Biochemist: The target is large ribosomal subunit protein uL23 from Euryarchaeota.

Target sequence: MILKYPYATEKASMIVERDGQLQFIVDRKASKGQIKVAIEKMFDQPVTRVRTLMNNRGEKKAMVSFSNPKAAEEILSRLGIM

Starting antibody Fv: VH: QVQLQESGPGLVKPSETLSLTCTVSGFDFIFQSYHWVRQAPGKGLEWLGVIYYKGNTEYNTPFTSRLTISVDTSKNQFSLKLSSVTAADTAVYYCARGKFSTLHHWGQGTLVTVSS VL: EIVLTQSPDFQSVTPKEKVTITCRASQSVYQNLHWYQQKPDQSPKLLIKHASWLASGIPSRFSGSGSGTDFTLTINSLEAEDAATYYCQQYLNHRLTFGQGTKLEIK

In silico complex, binder last:
């Protein structure tokens, strides 16, 4: 399973509002391409960019941008996080 | 495949409440949205509103005072109540299920006539 | 509210002909523009999503293009079964709207 759960801190919410990026905790072994496909399949939104980093707990965090700049905010709103 | 089926009375008197239910096979998918759309005879499609799996709703602006959409996850159903109906509310009513932007699955539609 | 205006309202067409239908949005919808086909006495069916992504099971003679405010649906070689009403749709800012529809009939 590539996608684990949305990353939903106060800081992450501000980044969504500022940059239109969805943040998600993903499988440590997942490639950027695998993450793009998984996000597009789950949310039915075209992805333009995926960036990844490892946090201090060894979890891989993906920062996902969409061709629709409102998509990240709408996804979180519909999930009840924002 | 996902199947949706509308049910409810086909005739409603003016000023009363129109009430419909949509039964959905495969209701268990998260990240799905559940919509009501109507089509007056010979006219185009008109979106009424949506309920998300977690229960929050959005209604088209003309209907905000009259429309209630609700969900019963134990019965795999979501419902429409439209109060104070007039002849202008006569239409085929569709339930639909979608992912965020699109409506992938549609019921067959049910005609509701508002007549005195 | 985002208004979608389709053109033409009605078109009489000949089989094998290339057909183009347009949809104009009152403000930018980016690529959040989708197309549906509704045959007589049937429910609408999703045809194209995100301006150009062909929905599952839709014949390749259908294609879509555009972004921002101007979008087109193209049927490259019309079949008789393509006689239907076509709707564009957007779902931005929690408000879903449809275009008024374009009816295609066979000559």
């Amino acid at each position: 399973m590539i996608l684990k759960y949305p990353y939903a801190t106060e800081k992450a919410s501000m980044i969504v509002e500022r940059d239109g990026q969805l943040q998600f905790i993903v499988d440590r072994k997942a490639s950027k391409g695998q993450i793009k496909v998984a996000i597009e399949k789950m949310f039915d939104q075209p992805v333009t960019r995926v960036r990844t980093l490892m946090n201090n707990r060894g979890e891989k965090k993906a920062m996902v941008s969409f061709s629709n700049p409102k998509a990240a905010e709408e996804i979180l709103s519909r999930l009840g996080i924002m | 495949q996902v199947q949706l089926q509308e049910s409810g009375p086909g005739l409603v008197k003016p000023s009363e409440t129109l009430s419909l239910t949509c039964t959905v096979s495969g209701f268990d998918f998260i990240f799905q949205s559940y919509h009501w759309v109507r089509q007056a005879p010979g006219k185009g499609l008109e979106w009424l509103g949506v309920i998300y799996y977690k229960g929050n709703t959005e209604y088209n602006t003309p209907f905000t005072s009259r429309l209630t959409i609700s969900v019963d996850t134990s019965k795999n159903q979501f419902s429409l109540k439209l109060s104070s109906v007039t002849a202008a509310d006569t239409a085929v009513y569709y339930c639909a299920r979608g992912k965020f932007s699109t409506l992938h699955h549609w019921g067959q539609g049910t005609l509701v006539t508002v007549s005195s | 509210e985002i208004v979608l205006t389709q053109s033409p309202d009605f078109q009489s067409v000949t089989p094998k002909e290339k057909v183009t239908i347009t949809c104009r949005a009152s403000q930018s919808v980016y690529q959040n523009l989708h197309w549906y086909q509704q045959k007589p006495d049937q429910s609408p069916k999703l045809l194209i999503k995100h301006a150009s992504w062909l929905a599952s099971g839709i014949p390749s003679r259908f294609s879509g293009s555009g972004s921002g405010t101007d979008f087109t649906l193209t049927i490259n070689s019309l079949e008789a079964e393509d006689a239907a009403t076509y709707y564009c749709q957007q779902y931005l800012n929690h408000r879903l709207t449809f275009g008024q529809g374009t009816k295609l009939e066979i000559k």

Structural biologist: Every structure and shift in binding described here is predicted rather than measured.

Biochemist: Numbering sequentially along each chain, the first round changes VH threonine 102 to arginine and VL tyrosine 91 to isoleucine. What happens?

Structural biologist: The modelled interaction gets weaker. In the starting design, VH Thr102 in CDR-H3 hydrogen-bonds to target Asp44, and VL Tyr91 in CDR-L3 rests against target Arg78. The variant has no reliable placement, so its contacts are unknown and neither change can be singled out.

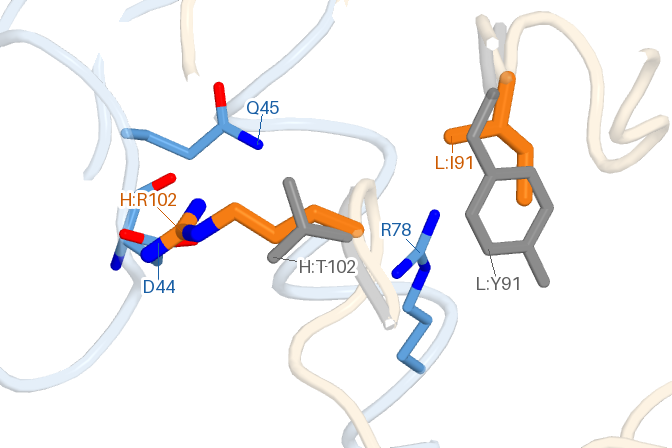
VH threonine 102 to arginine and VL tyrosine 91 to isoleucine are overlaid on the earlier pose, with old side chains gray, new ones orange, and target Asp44, Gln45 and Arg78 blue. In every panel, a dashed line is a polar contact in that particular model; only those that persist from model to model count as bonds in the text.

Biochemist: What about VH lysine 99 to asparagine, with VL asparagine 32 to leucine?

Structural biologist: Predicted binding weakens. VH Lys99 in CDR-H3 hydrogen-bonds to the backbone of target Lys41 and lies against Asp44, while VL Asn32 in CDR-L1 grazes target Asn68. Asparagine may be too short to replace lysine, but the new pose is uncertain and the leucine could also matter.

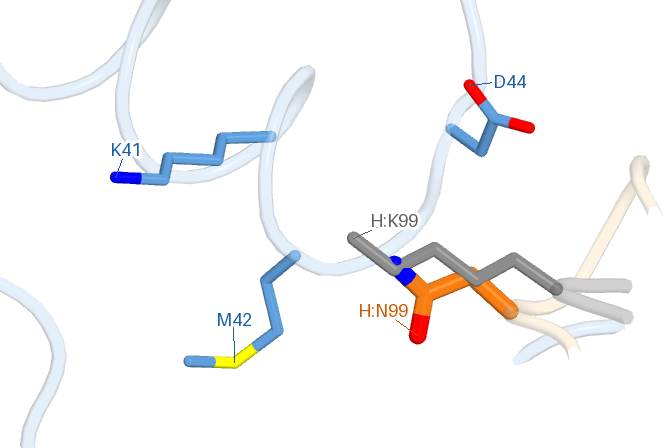
VH lysine 99 to asparagine is shown with target Lys41, Met42 and Asp44.

Biochemist: And VH histidine 104 to serine, with VL lysine 49 to threonine?

Structural biologist: That weakens the modelled interaction. VH His104 only brushes target Asp44, whereas VL Lys49, a framework residue, forms a salt bridge with it. Losing that positive charge is a plausible cause, though there is no dependable structure to confirm it.

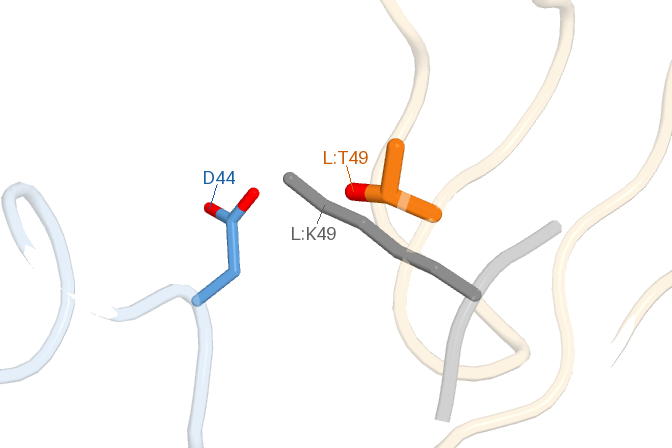
VL lysine 49 to threonine appears beside target Asp44.

Biochemist: Next come VH tyrosine 52 to glutamate, asparagine 56 to tryptophan and phenylalanine 100 to lysine.

Structural biologist: The modelled interaction is weaker. VH Tyr52 in CDR-H2 leans on target Arg78, VH Phe100 in CDR-H3 nestles against target Phe43, Ile75 and Arg78, and VH Asn56 has no consistent contact. The variant's placement is unclear, but lysine probably suits that largely hydrophobic patch poorly.

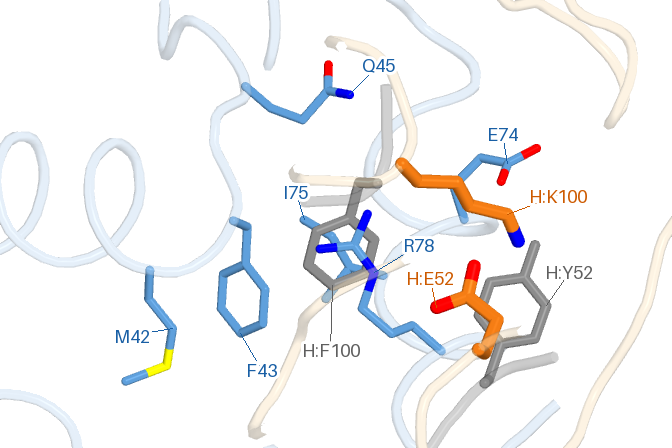
VH phenylalanine 100 to lysine and tyrosine 52 to glutamate are drawn near target Phe43, Ile75 and Arg78.

Biochemist: How do VL glutamine 31 to valine and histidine 94 to glycine fare?

Structural biologist: The modelled interaction gets stronger, and both enter the running best. In CDR-L1, VL Gln31 hydrogen-bonds to target Ser67, and valine packs against it instead. In CDR-L3, VL His94 skims target Glu74 and Ser77, while glycine skims only Glu74. Compact valine may cost less to hold in place than flexible glutamine, but the credit belongs to the pair.

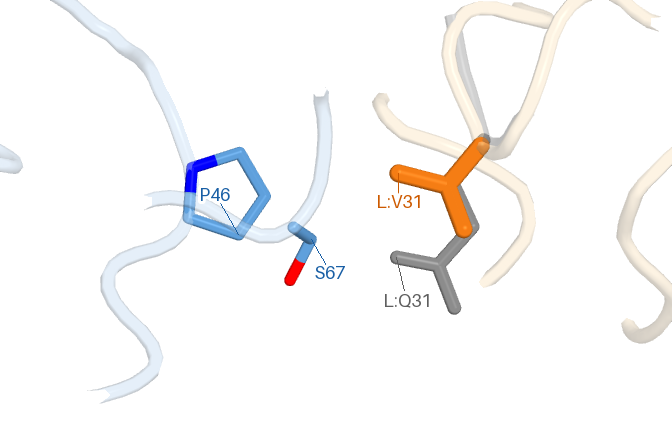
VL glutamine 31 to valine is shown with target Pro46 and Ser67.

Biochemist: On that background, what of VH tyrosine 53 to glycine, VH threonine 102 to proline and VL asparagine 32 to serine?

Structural biologist: Predicted binding is about level, so the running best stays. VH position 53, in CDR-H2, loses its packing against target Leu79, and proline gives up the hydrogen bond to target Asp44. Serine gains one to target Asn68, so the effects may cancel.

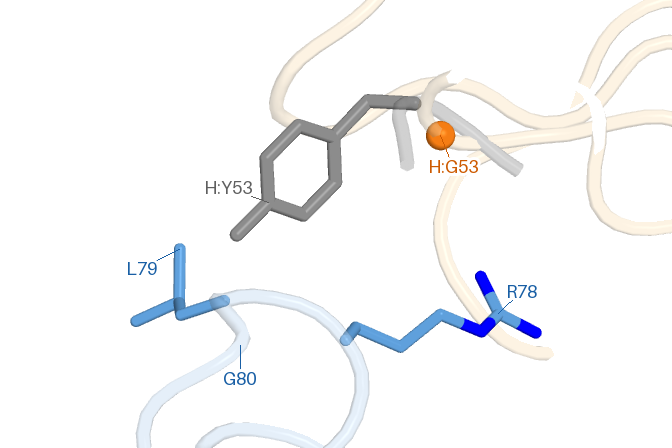
VH tyrosine 53 to glycine appears with target Arg78, Leu79 and Gly80.

Biochemist: Suppose we take VH tyrosine 53 to arginine, VH lysine 99 to phenylalanine and VL tyrosine 30 to methionine.

Structural biologist: The modelled interaction becomes far weaker. In the running best, VH Tyr53 contacts target Leu79, VL Tyr30 contacts target Pro69, and VH Lys99 hydrogen-bonds to the target backbone at Lys41 and Met42. A phenylalanine side chain cannot make those bonds, although with three changes and no trustworthy pose, the cause stays open.

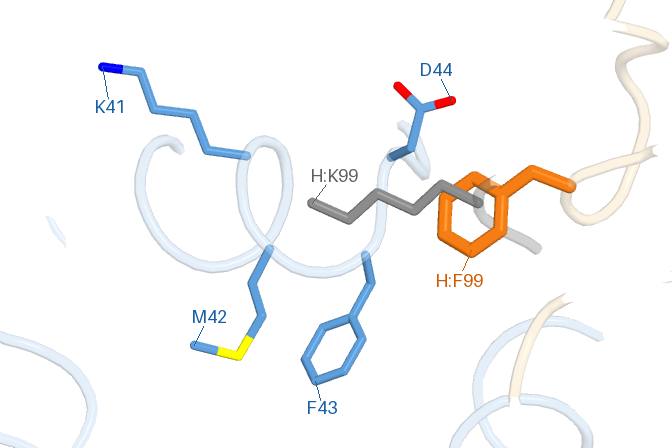
VH lysine 99 to phenylalanine is drawn beside target Lys41 through Asp44.

Biochemist: What does VL asparagine 32 to histidine do alone?

Structural biologist: It makes the modelled interaction much weaker. Asparagine has only a glancing contact with target Asn68, so lost contacts hardly explain this. The rigid ring may fit badly here, but the variant cannot be placed well enough to tell.

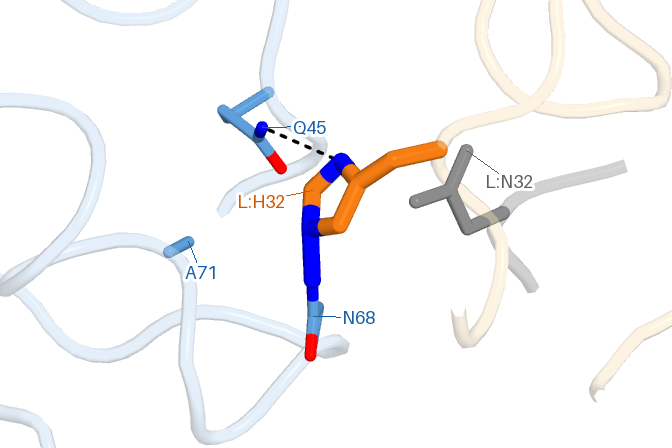
VL asparagine 32 to histidine is shown among target Gln45, Asn68 and Ala71.

Biochemist: And VH tyrosine 53 to glycine, VL asparagine 32 to glutamate and VL tryptophan 53 to threonine?

Structural biologist: Together they strengthen the modelled interaction and are carried forward. VL Glu32 hydrogen-bonds to target Gln45 and packs against Asn68, while VL His50 trades packing against target Gln45 for packing and another hydrogen bond with Asp44. Glycine loses the contact with target Leu79, and threonine, in CDR-L2, loses those with target Glu40 and Pro46. Glutamate reaches farther than asparagine, and the new polar contacts may outweigh those losses.

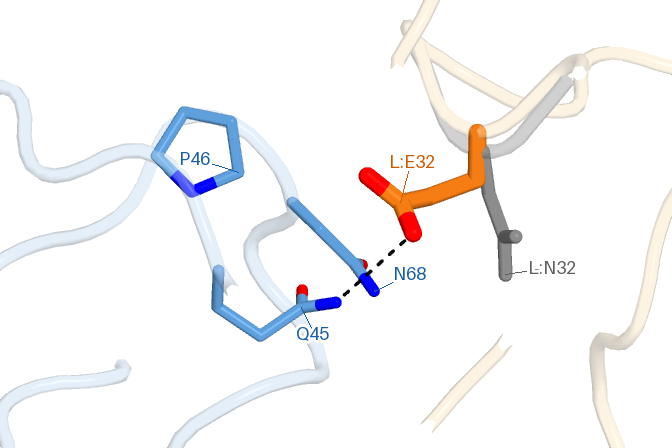
VL asparagine 32 to glutamate appears with target Gln45, Pro46 and Asn68.

Biochemist: What follows from VH glycine 53 to tyrosine, VL threonine 53 to tryptophan and VL glycine 94 to histidine, all returns to starting residues?

Structural biologist: A stronger modelled interaction, and a new running best. VL Trp53 again covers target Glu40 and Pro46, VL His94 just reaches target Glu74, and VH Tyr53 makes no lasting contact. Elsewhere, VH Phe31 loses its contact with target Met42. An aromatic face suits proline, so tryptophan may contribute, though it is not isolated here.

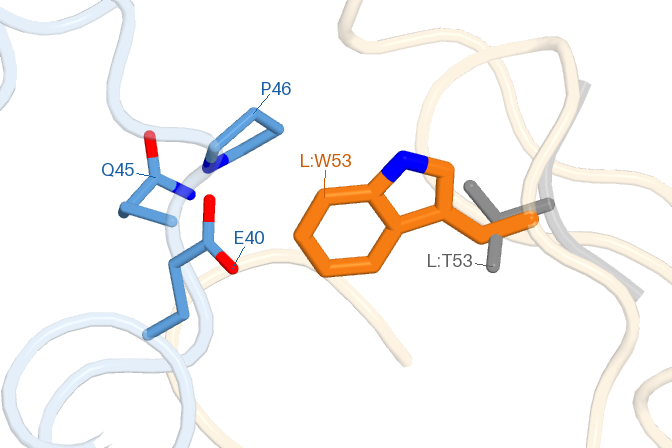
VL threonine 53 to tryptophan is drawn with target Glu40, Gln45 and Pro46.

Biochemist: How about VH isoleucine 30 to tyrosine?

Structural biologist: The modelled interaction strengthens, and the change is kept. Isoleucine at this CDR-H1 position has no stable contact, whereas tyrosine lies against target Leu79, probably because its longer side chain reaches that hydrophobic surface. Meanwhile, VH Tyr52 takes over from VH Phe100 in packing against target Arg78, and VL Glu32 stops packing against target Asn68.

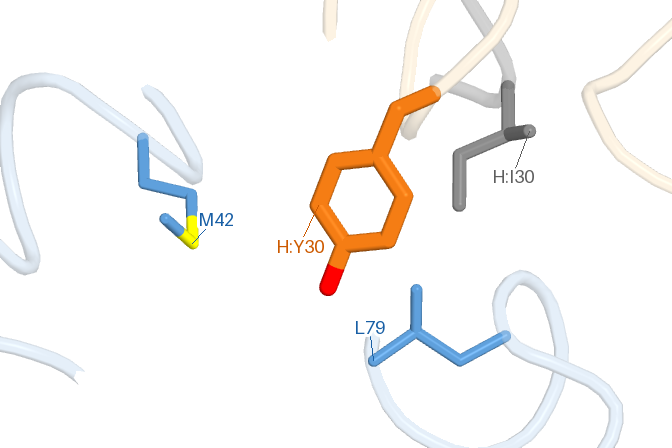
VH isoleucine 30 to tyrosine is shown near target Met42 and Leu79.

Biochemist: Then VH histidine 104 to glutamate, with VL tryptophan 53 to glutamine?

Structural biologist: The modelled interaction is essentially unchanged, and neither is kept. VH Glu104 loses a faint contact with target Asp44. VL Gln53 merely brushes target Pro46, while VL Glu32 regains its packing against target Asn68. The tryptophan seems replaceable in this setting.

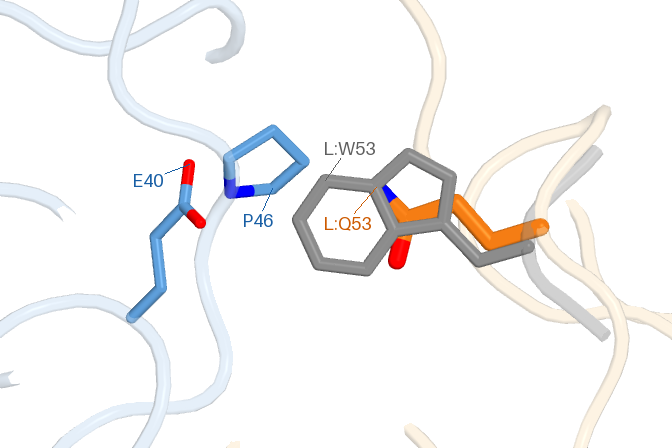
VL tryptophan 53 to glutamine appears beside target Glu40 and Pro46.

Biochemist: What if VH histidine 104 to glutamate comes with VL glutamate 32 to asparagine and VL tryptophan 53 to glutamate?

Structural biologist: Predicted binding is far weaker. No credible pose emerges, but the changes remove the glutamate that bonds to target Gln45 and put negative charges where the old residues meet target Glu40 and Asp44. Since VH Glu104 is tolerated in the previous round, I suspect the VL changes.

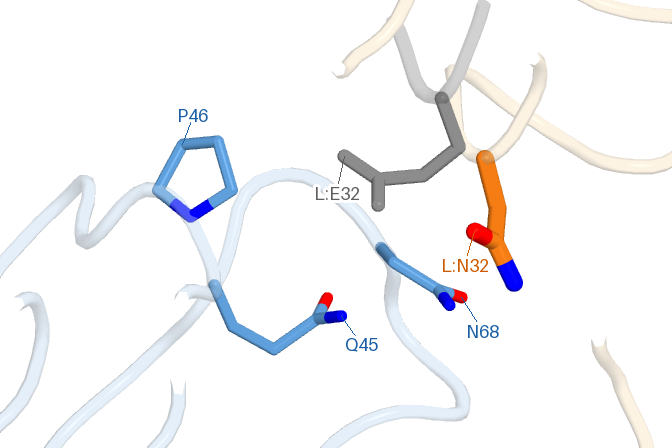
VL glutamate 32 to asparagine is drawn with target Gln45, Pro46 and Asn68.

Biochemist: And VH tyrosine 53 to proline, with VL tyrosine 91 to arginine?

Structural biologist: The pair weakens the modelled interaction. VL Tyr91 lightly touches target Arg78, and arginine puts a second positive charge close to it, which suggests repulsion. VL Tyr30 also loses its packing against target Asn68. Neither residue at VH position 53 holds a contact, though proline could alter the loop.

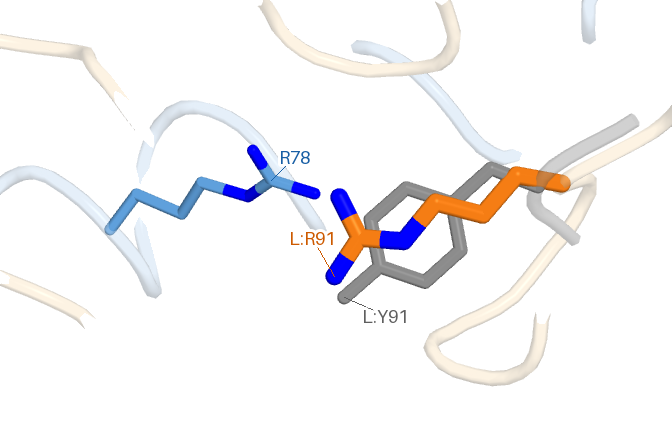
VL tyrosine 91 to arginine is shown beside target Arg78.

Biochemist: What comes of VH tyrosine 30 to proline and threonine 102 to valine?

Structural biologist: The modelled interaction gets weaker. Proline loses the contact with target Leu79, and valine lacks the hydroxyl for bonding to target Asp44. New contacts elsewhere, including a hydrogen bond from VH His104 to that aspartate, apparently do not compensate.

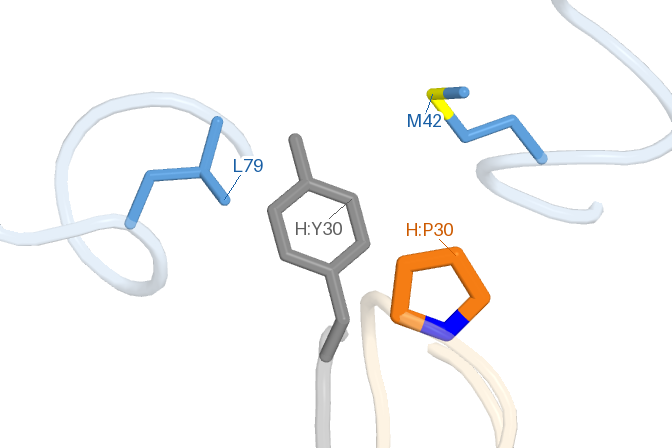
VH tyrosine 30 to proline appears near target Met42 and Leu79.

Biochemist: How does VH phenylalanine 100 to tryptophan compare?

Structural biologist: Its modelled interaction is much weaker. Phenylalanine sits against target Gln45, Ala71, Glu74 and Ile75. Tryptophan contacts target Phe43, Ile75 and Arg78 and adds hydrogen bonds to the backbone of Met42 and Phe43. However, VH Tyr30 loses target Leu79, and VH Phe31 loses target Ile75 and Arg78. The larger ring seems to gain its contacts at its neighbours' expense.

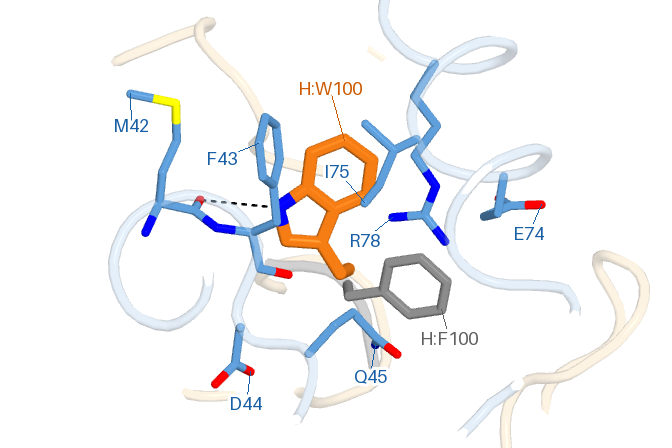
VH phenylalanine 100 to tryptophan is drawn among target Met42, Phe43, Ile75 and Arg78.

Biochemist: And VH lysine 99 to arginine?

Structural biologist: Binding is predicted to weaken. Arginine keeps lysine's bond to the target Lys41 backbone and its packing against Asp44, and adds a bond to the Met42 backbone. The contacts do not explain the decline.

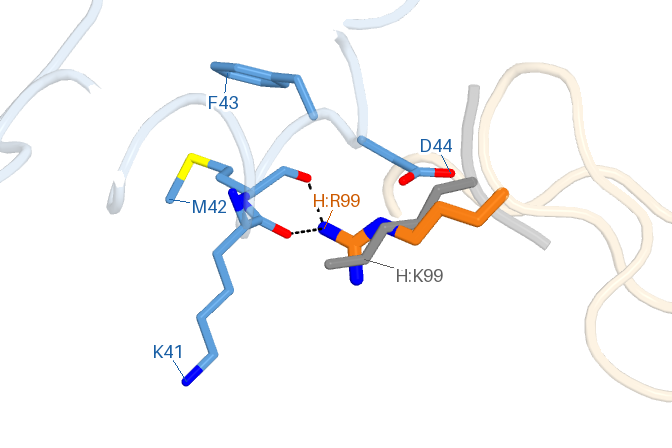
VH lysine 99 to arginine is shown with target Lys41 through Asp44.

Biochemist: What about VH phenylalanine 31 to tyrosine, VL glutamate 32 to asparagine and VL histidine 94 to arginine?

Structural biologist: The modelled interaction weakens sharply. In CDR-H1, VH Tyr31 keeps target Phe43 and Leu79 but exchanges Ile75 and Arg78 for Met42, and VH Tyr30 loses target Leu79. Hydrogen bonds from VL position 32 to target Gln45 and from VL His50 to the target Asp44 side chain disappear. New ones, from VL Arg94 to target Ser77 and VH Ser101 to target Gln45, seem insufficient. No single change can be blamed.

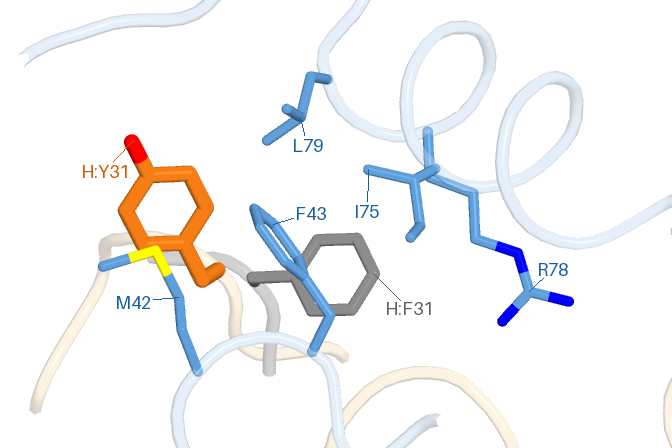
VH phenylalanine 31 to tyrosine appears with target Met42, Phe43, Ile75, Arg78 and Leu79.

Biochemist: Which design is best overall?

Structural biologist: The one carrying VH isoleucine 30 to tyrosine, VL glutamine 31 to valine and VL asparagine 32 to glutamate. Its modelled interaction is far stronger than the starting design's, and its interface is confidently predicted.

Its sequence is: VH: QVQLQESGPGLVKPSETLSLTCTVSGFDFYFQSYHWVRQAPGKGLEWLGVIYYKGNTEYNTPFTSRLTISVDTSKNQFSLKLSSVTAADTAVYYCARGKFSTLHHWGQGTLVTVSS VL: EIVLTQSPDFQSVTPKEKVTITCRASQSVYVELHWYQQKPDQSPKLLIKHASWLASGIPSRFSGSGSGTDFTLTINSLEAEDAATYYCQQYLNHRLTFGQGTKLEIK

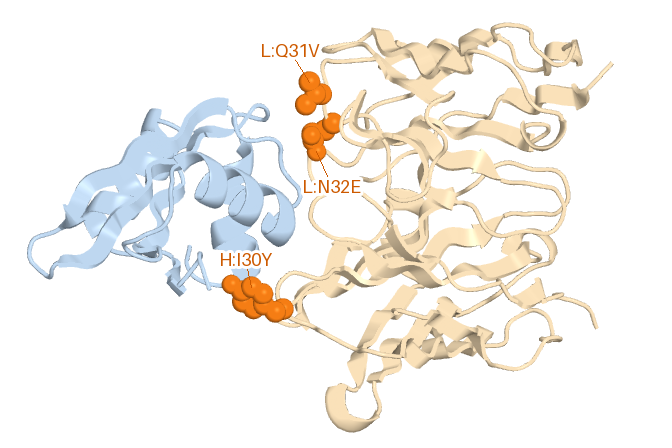
The whole final complex shows the target in pale blue and the binder in pale orange, with side chains that differ from the start as orange spheres.

Biochemist: So what does this target want from a binder?

Structural biologist: The predictions favor aromatic rings over the target's helical patch of Phe43, Ile75, Arg78 and Leu79, supplied by VH Tyr30, Phe31, Tyr52 and Phe100. Around target Asp44 they favor positive charges and hydrogen-bond donors: VH Lys99 and Thr102, and VL Lys49 and His50. The best design also has VL Glu32 bonding to target Gln45, a compact VL Val31, and rings at VL Tyr30 and Trp53 against the target's prolines, though that tryptophan appears less essential.

They disfavor tryptophan at VH 100, arginine at VH 99 and histidine at VL 32. Less certainly, since those changes come in groups, they disfavor positive charge beside target Arg78 and negative charge beside target Glu40. Extra hydrogen bonds alone do not ensure stronger predicted binding, particularly when neighbouring rings lose their packing.